Designing an antibody Fv against a Streptomyces acyl carrier protein

The target is an acyl carrier protein from Streptomyces: MTSSAAPLTTTEGIQTWLRARVSHYVNIPVEQIRIDVRLTDYGMDSLAALTFSGEIEDEYGIEVPATMAWDHPTIVAISVLLRRRIDDAATAS

The starting Fv, numbered sequentially along each chain, with H: and L: marking heavy and light residues and target residues left unprefixed: VH: QVHLEESGGGLVKPGGSLRLSCVASGFTFGVNIMSWIRQAPGKGLEWLSYINGDGSKTSNADSMKGRFTISRDNARSSLYLQVHSLRVEDTAVYYCARGRWDYEHKSNFLKHWGQGTLVTVSS VL: QSALTQPPSASGTPGQRVTISCSGSSSNIGGNVVHWYQQLPGTAPKLLIYSNNERPSGVPDRFSGSRSGTSASLAISGLRSEDEADYYCAAFDSSVGLGVFGTGTKVTVL

Computed backbone of the complex, before any changes:
Amino acid sequence: MTSSAAPLTTTEGIQTWLRARVSHYVNIPVEQIRIDVRLTDYGMDSLAALTFSGEIEDEYGIEVPATMAWDHPTIVAISVLLRRRIDDAATAS
Amino acid sequence: QVHLEESGGGLVKPGGSLRLSCVASGFTFGVNIMSWIRQAPGKGLEWLSYINGDGSKTSNADSMKGRFTISRDNARSSLYLQVHSLRVEDTAVYYCARGRWDYEHKSNFLKHWGQGTLVTVSS
Amino acid sequence: QSALTQPPSASGTPGQRVTISCSGSSSNIGGNVVHWYQQLPGTAPKLLIYSNNERPSGVPDRFSGSRSGTSASLAISGLRSEDEADYYCAAFDSSVGLGVFGTGTKVTVL
């Protein structure tokens, strides 16, 4: 019997989830997705980036900026943004 | 793909108790603010309570008067409302709702709703 | 009383513009953004407008919202028969520590 699922709010958990979703959108094996490479270098276009952003919002229950893929172009940068917004939601009154 | 399904409603006598449940799927449940809302027949919406992602913070309407307790089990992707000392005026449809957090406005809005479970309090 | 005040009803003919007011106080609308929910007959509410004026995907642009002072407004332009529903505003209320809903407005399409 496994324990409760690891919190997806950890940096590692968020980055693991993001790598899996980027792998899906760019059709590259997840093992080859690095967190410090620009998403456009994997061939992610504007439509895929918009769909990816919506999936993030729906998965994590937070709003992300319309400019996310331009202002935060790597998985590591996106994970910093997400962690901050998830943590802020956790302290909501 | 997000789905919320409430259960546990039914007919109960005044003074009785129920546990309402909401099973969630299609999202990372443990990070989301969750809420209970009720609507008496022919009446408006009343926000009863919310609970943050890890369950460490809750907020409750005065109408609950310590008779209702919100809780969650993140391992089961489930939200609960334990209702005690029920009164006729507690007759309502009880909705589970998933919050969406807007960082810029520090505001929680209810993006996804279940279809509700009916609680009828009658002698 | 924690409720935001809305007119109990509003009506129009197809194609008309209908507005719904939502009146609050400094503890709610005066300091916090307003959200709007639509409840079609016999269904659960759904999000219509969030953070004063933002539309979720799938909500037509004929729905718009605004906030000024301690009041908010929802406008429905180009009224259609499918818009016949109950409409609720909502905002966080710092004195309660929780969101509060408006009293609700039934829109009738004549």

Every structure here is a prediction, and every effect on binding is computed from those models rather than measured.

In CDR-H3, H:Arg100 forms salt bridges with Asp58 and Glu63 and touches Glu57, Gly61 and Ile62, while H:Trp101 lies against Asp88, Ala89 and Ala92. True or false: H:Arg100Asn with H:Trp101Tyr would boost affinity? True, predicted affinity goes up, and this design becomes the running best. The asparagine touches only Gly61. The tyrosine keeps tryptophan's backbone hydrogen bonds to Gly61 and Glu63, loses a bond to Asp88 and reaches Ile62, while H:Asn32 gains a bond to the Gly61 backbone. The smaller ring may seat the loop better, but neither mutation can be credited alone.

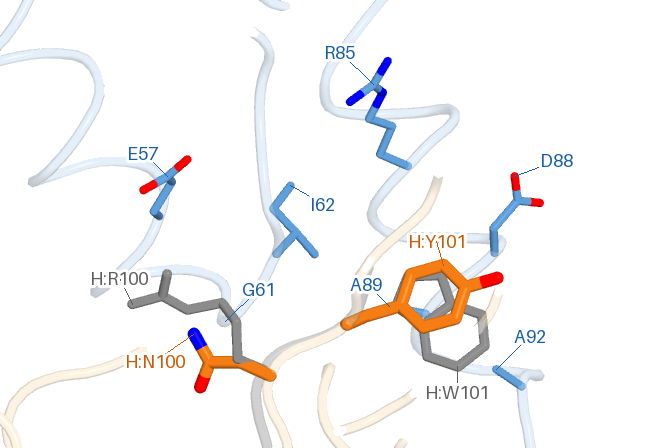
H:Trp101Tyr and H:Arg100Asn, with old side chains gray, new ones orange, and target residues including Gly61, Ile62 and Asp88 blue. Throughout, dashed lines are the polar contacts of just the one model drawn; a bond that most other predictions lack is treated as absent in the text.

H:Lys106, in the same loop, now has no lasting contact with the target. Does binding survive H:Lys106His intact? No, it is predicted to weaken greatly, and lysine stays. The histidine only grazes Ala92, which does not explain so large a loss.

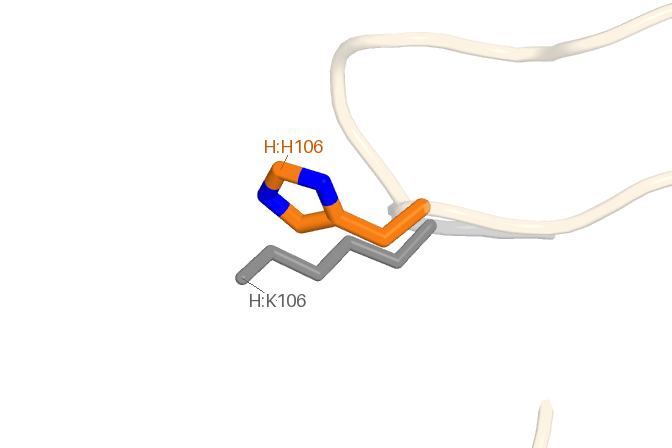
H:Lys106His, with no target residue near enough to draw.

H:Gly53 in CDR-H2 also lacks a regular partner. Does H:Gly53Asp weaken or strengthen the binder's grip? It weakens the modelled grip severely, and no reliable bound arrangement emerges. Perhaps the loop needs glycine's backbone freedom, or an added negative charge suits this acidic target poorly.

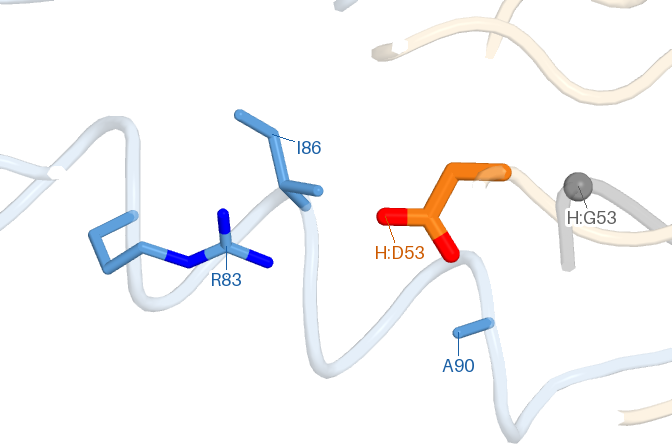
H:Gly53Asp with target residues Arg83, Ile86 and Ala90.

H:Thr28 in CDR-H1 hydrogen-bonds to Glu59 through backbone and side chain and touches Leu8 and Tyr60, while H:Tyr101 sits among Ile62, Asp88, Ala89 and Ala92. Would passing over H:Thr28Leu with H:Tyr101Met mean missing a better binder? No, predicted binding declines steeply. The antibody's placement becomes uncertain. Leucine lacks threonine's hydroxyl and methionine lacks tyrosine's flat ring, and either loss could be responsible.

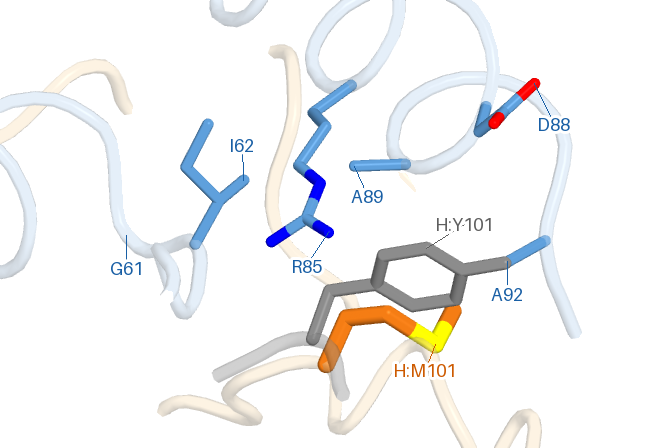
H:Tyr101Met with target residues including Ile62, Asp88, Ala89 and Ala92.

Consider that tyrosine alone, with its ring against Ile62 and the helix carrying Ala89. True or false: H:Tyr101Arg would raise affinity? False; computed affinity falls sharply. The model cannot place the binder with confidence. A flexible, charged side chain is probably a poor substitute for a ring on this largely nonpolar patch, even with Asp88 nearby.

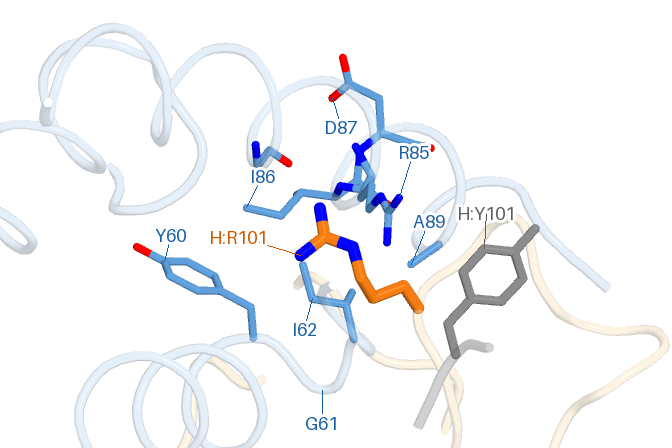
H:Tyr101Arg laid onto the earlier design's pose, with target residues including Ile62, Arg85, Ile86 and Ala89.

H:Val31 in CDR-H1 rests against Tyr60 and Ile86. Does binding come through H:Val31Thr intact? No, it is predicted to be much weaker, with no dependable model of the complex. Threonine is nearly valine's shape but has a hydroxyl in place of a methyl, so the likely cost is burying a polar group against hydrophobic neighbours.

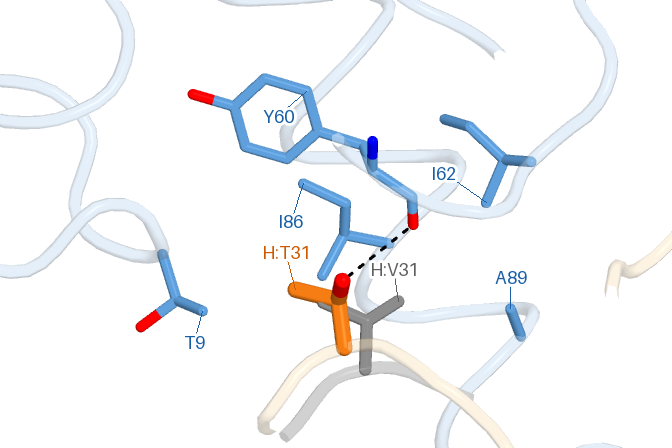
H:Val31Thr with target residues including Tyr60, Ile62 and Ile86.

Back in CDR-H3, H:Tyr103 leans on Arg85, close to the patch that H:Tyr101 covers. Does H:Tyr101Arg with H:Tyr103Asn loosen or tighten the grip? It loosens the predicted grip greatly, and the binding geometry is unresolved. The arginine does comparable harm alone, so we learn little about the asparagine.

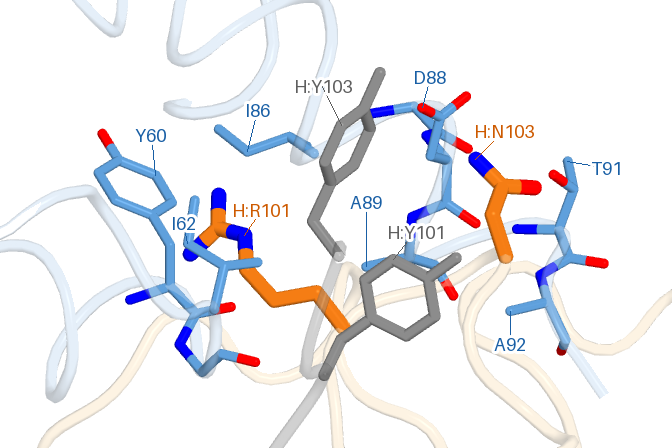
H:Tyr101Arg and H:Tyr103Asn laid onto the earlier design's pose, with target residues including Ile62, Asp88 and Ala89.

H:Arg98, at the base of CDR-H3, hydrogen-bonds to the backbone of Asp58 and Glu59, whereas H:Gly53 holds nothing. If we drop H:Gly53Asp with H:Arg98Asn, do we miss a better binder? No, expected binding is far poorer, and no trustworthy complex appears. Asparagine is probably too short to make arginine's bonds, but the aspartate alone could account for the result.

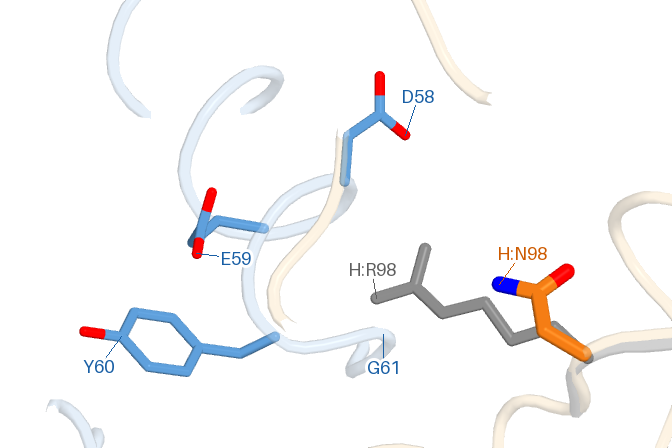
H:Arg98Asn laid onto the earlier design's pose, with target residues Asp58, Glu59, Tyr60 and Gly61.

The running best still carries just the first pair of mutations, and its H:Asn100 touches only Gly61. True or false: H:Asn100Phe would increase affinity? True, modelled affinity rises, and phenylalanine is carried forward. Its ring spreads over Glu57, Asp58 and Gly61. Broader packing at this helix end is the likely benefit, since even acidic residues offer backbone and methylene surfaces for a ring to cover.

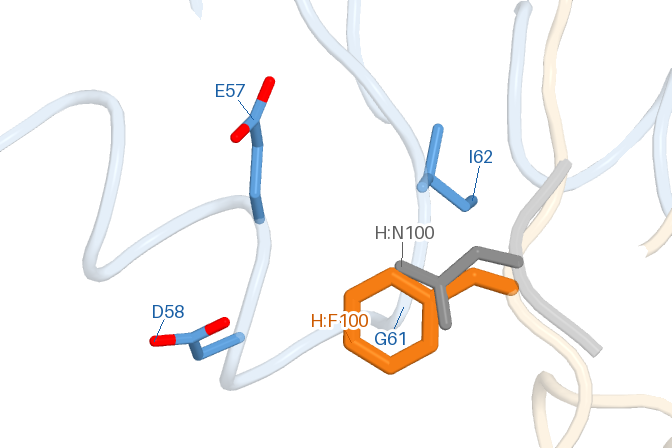
H:Asn100Phe with target residues Glu57, Asp58, Gly61 and Ile62.

In this new running best, H:Lys106 forms a salt bridge with Asp88. Does binding survive H:Lys106His here? Yes, predicted binding is about the same, so the running best keeps its lysine. Histidine trades the salt bridge for packing against Ala92, apparently an even exchange. Compare its earlier large loss: a mutation's effect can depend on the rest of the loop.

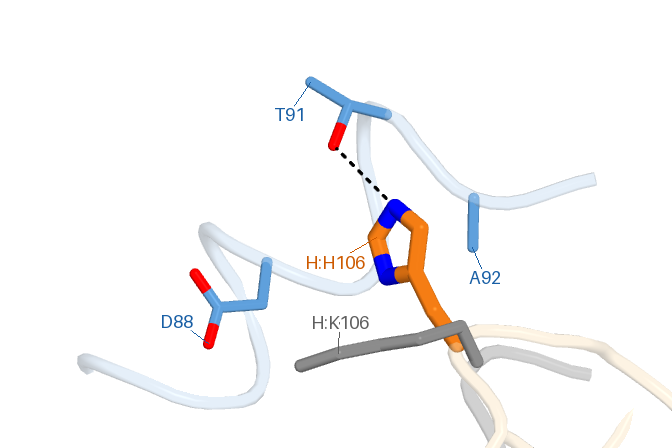
H:Lys106His with target residues Asp88, Thr91 and Ala92.

H:Asn32 in CDR-H1 hydrogen-bonds to the backbone of Tyr60 and Gly61. Would you expect H:Asn32Met to weaken or strengthen the hold? It weakens the computed hold by a wide margin. Methionine touches Gly61, Ile62 and Ala89, while H:Val31 shifts from Ile62 to Tyr60 and H:Phe109 leaves Glu63. The added packing probably cannot repay depriving the target's backbone of its polar partner.

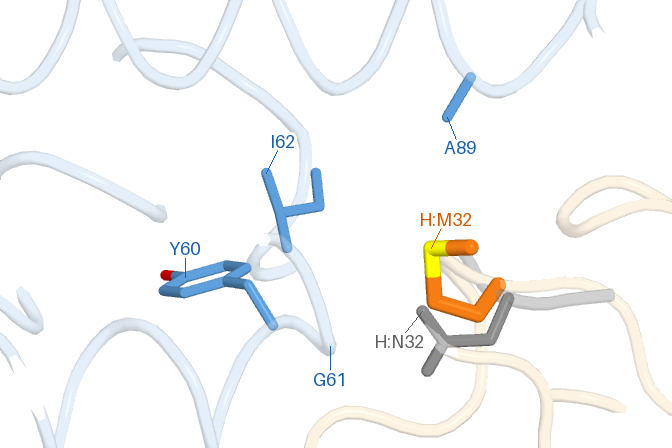
H:Asn32Met with target residues Tyr60, Gly61, Ile62 and Ala89.

H:Asp102 in CDR-H3 sits near the like charge of Glu63, and L:Phe92 in CDR-L3 touches Ser93. Would leaving out H:Asp102His with L:Phe92Met cost us a better binder? No, the design is predicted to bind about as well, and neither mutation is kept. Histidine meets Glu63, but methionine loses Ser93, H:Tyr101 loses Ile62 and H:Phe109 loses Glu63. Relief of the repulsion may be cancelled by the lost packing.

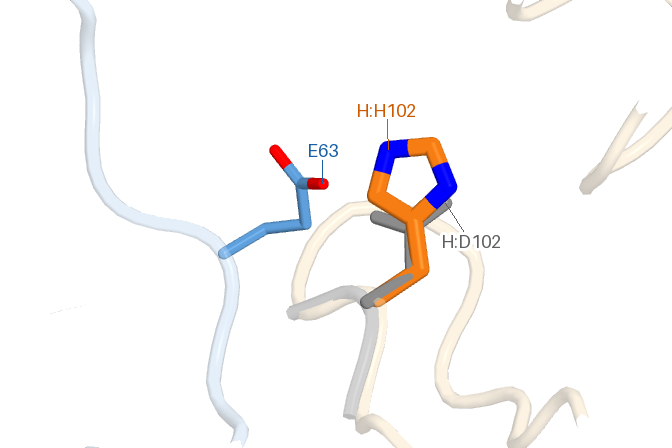
H:Asp102His with target residue Glu63.

H:Tyr103 now lies against both Arg85 and Asp88. True or false: H:Tyr103Pro would lift affinity? True, predicted affinity improves, and proline joins the running best. It touches Glu63 and Arg85, and H:Asp102 no longer sits close to Glu63, although H:Phe27 loses contact with Glu59. Proline restricts the backbone and may hold the loop in a shape that keeps the two negative charges apart.

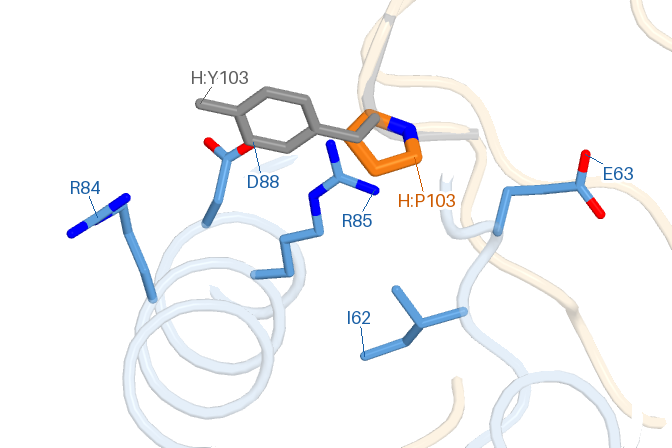
H:Tyr103Pro with target residues including Glu63, Arg85 and Asp88.

H:Phe100 covers Glu57, Asp58 and Gly61, and H:Pro103 meets Glu63 and Arg85. Which way does H:Phe100Leu with the reversion H:Pro103Tyr move the grip? The modelled grip becomes far weaker. Leucine reaches only Gly61. Tyrosine touches Arg85 and hydrogen-bonds to Asp88, but H:Asp102 is again near Glu63, and H:Val31 and H:Tyr101 both lose Ile62. The pair seems to undo both the broader packing and the charge separation.

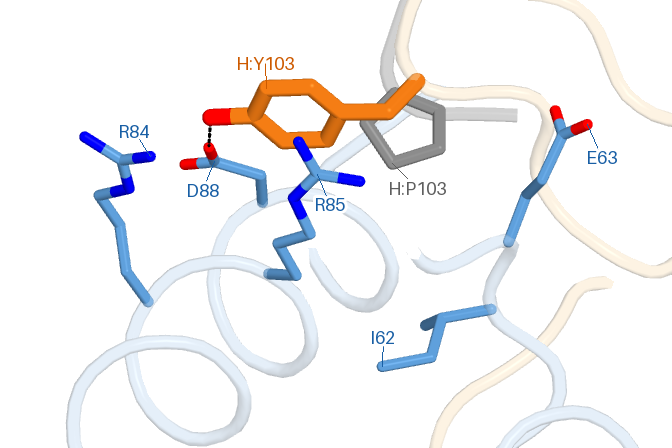
H:Pro103Tyr with target residues including Glu63, Arg85 and Asp88.

In the running best, H:Tyr101 adds a hydrogen bond with Asp88 to its usual packing, and H:Phe109, later in CDR-H3, rests on Glu63. Is a better binder lost if we skip H:Tyr101Val with H:Phe109Thr? No, computed binding drops heavily. Valine keeps the backbone bonds to Gly61 and Glu63 but packs only against Ala89, threonine makes no lasting contact, and H:Thr28 loses its backbone bonds to Glu59. Backbone pairing seems insufficient without aromatic bulk, though we cannot say which ring matters more.

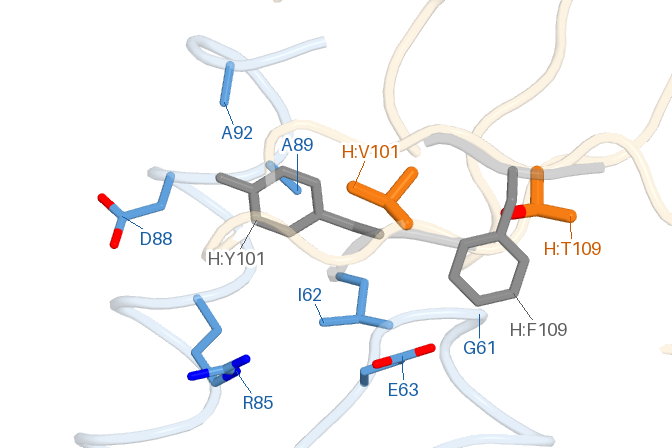
H:Tyr101Val and H:Phe109Thr with target residues including Gly61, Ile62, Glu63 and Ala89.

H:Ile33 in CDR-H1 has no consistent target contact, and H:Lys106 still pairs with Asp88. Would setting aside H:Ile33Leu with H:Lys106His mean missing a better binder? Yes, it is predicted to bind better, and both mutations are kept. Leucine reaches Ser93, while histidine hydrogen-bonds to Thr91 and lies against Thr91 and Ala92. H:Phe27 regains Glu59, and H:Tyr101 loses its bond to Asp88. A closer fit around the target's C-terminus is the likely gain. Histidine alone does not help in earlier designs, but neither mutation is tried alone in this one, so the credit stays with the pair.

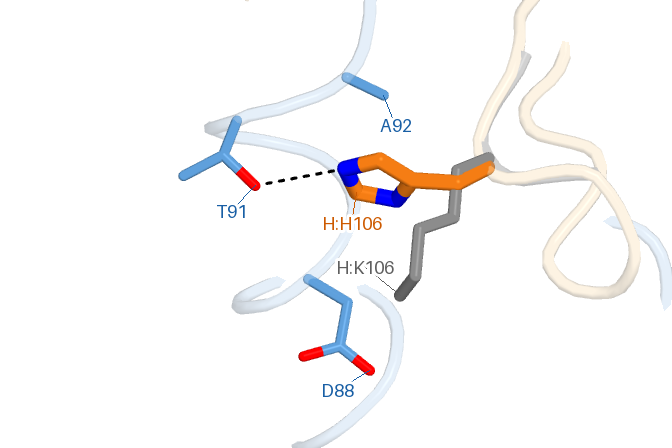
H:Lys106His with target residues Asp88, Thr91 and Ala92.

That design is the best overall, and it is predicted to bind far better than the start. It carries H:Ile33Leu, H:Arg100Phe, H:Trp101Tyr, H:Tyr103Pro and H:Lys106His: VH: QVHLEESGGGLVKPGGSLRLSCVASGFTFGVNLMSWIRQAPGKGLEWLSYINGDGSKTSNADSMKGRFTISRDNARSSLYLQVHSLRVEDTAVYYCARGFYDPEHHSNFLKHWGQGTLVTVSS VL: QSALTQPPSASGTPGQRVTISCSGSSSNIGGNVVHWYQQLPGTAPKLLIYSNNERPSGVPDRFSGSRSGTSASLAISGLRSEDEADYYCAAFDSSVGLGVFGTGTKVTVL

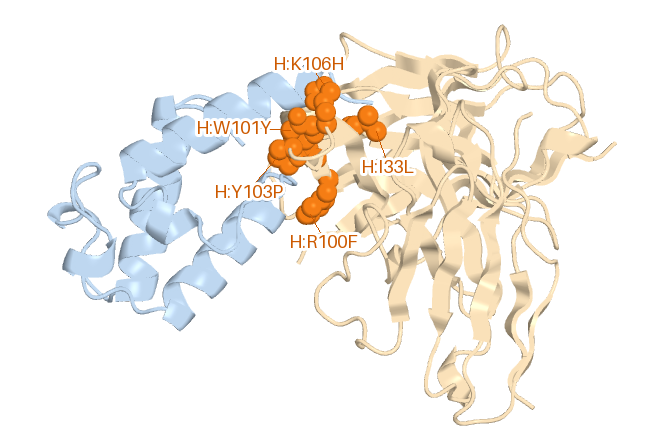
The whole final complex, with the target pale blue, the binder pale orange and side chains that differ from the start as orange spheres.

What, then, does this target want from a binder? The predictions favor a CDR-H3 that pairs its backbone with Gly61 and Glu63 and sets an aromatic ring, H:Tyr101, against Ile62 and the C-terminal helix. They favor a second ring, H:Phe100, over Asp58 and Gly61, and a rigid H:Pro103 beside Glu63 and Arg85. In CDR-H1 they prefer a nonpolar H:Val31 and a polar H:Asn32 that bonds to the target's backbone. H:Leu33 and H:His106 together suit the end of the target, from Thr91 to Ser93. The hydrogen bonds of H:Thr28 and H:Arg98 and the ring of H:Phe109 look worth keeping, though these residues change only alongside others.

The predictions argue against arginine in place of H:Tyr101, a hydroxyl at H:Val31, methionine in place of H:Asn32 and aspartate in place of H:Gly53. Acidic as this surface is, the modelled gains appear to come from close packing and hydrogen bonds, with no need for added positive charge.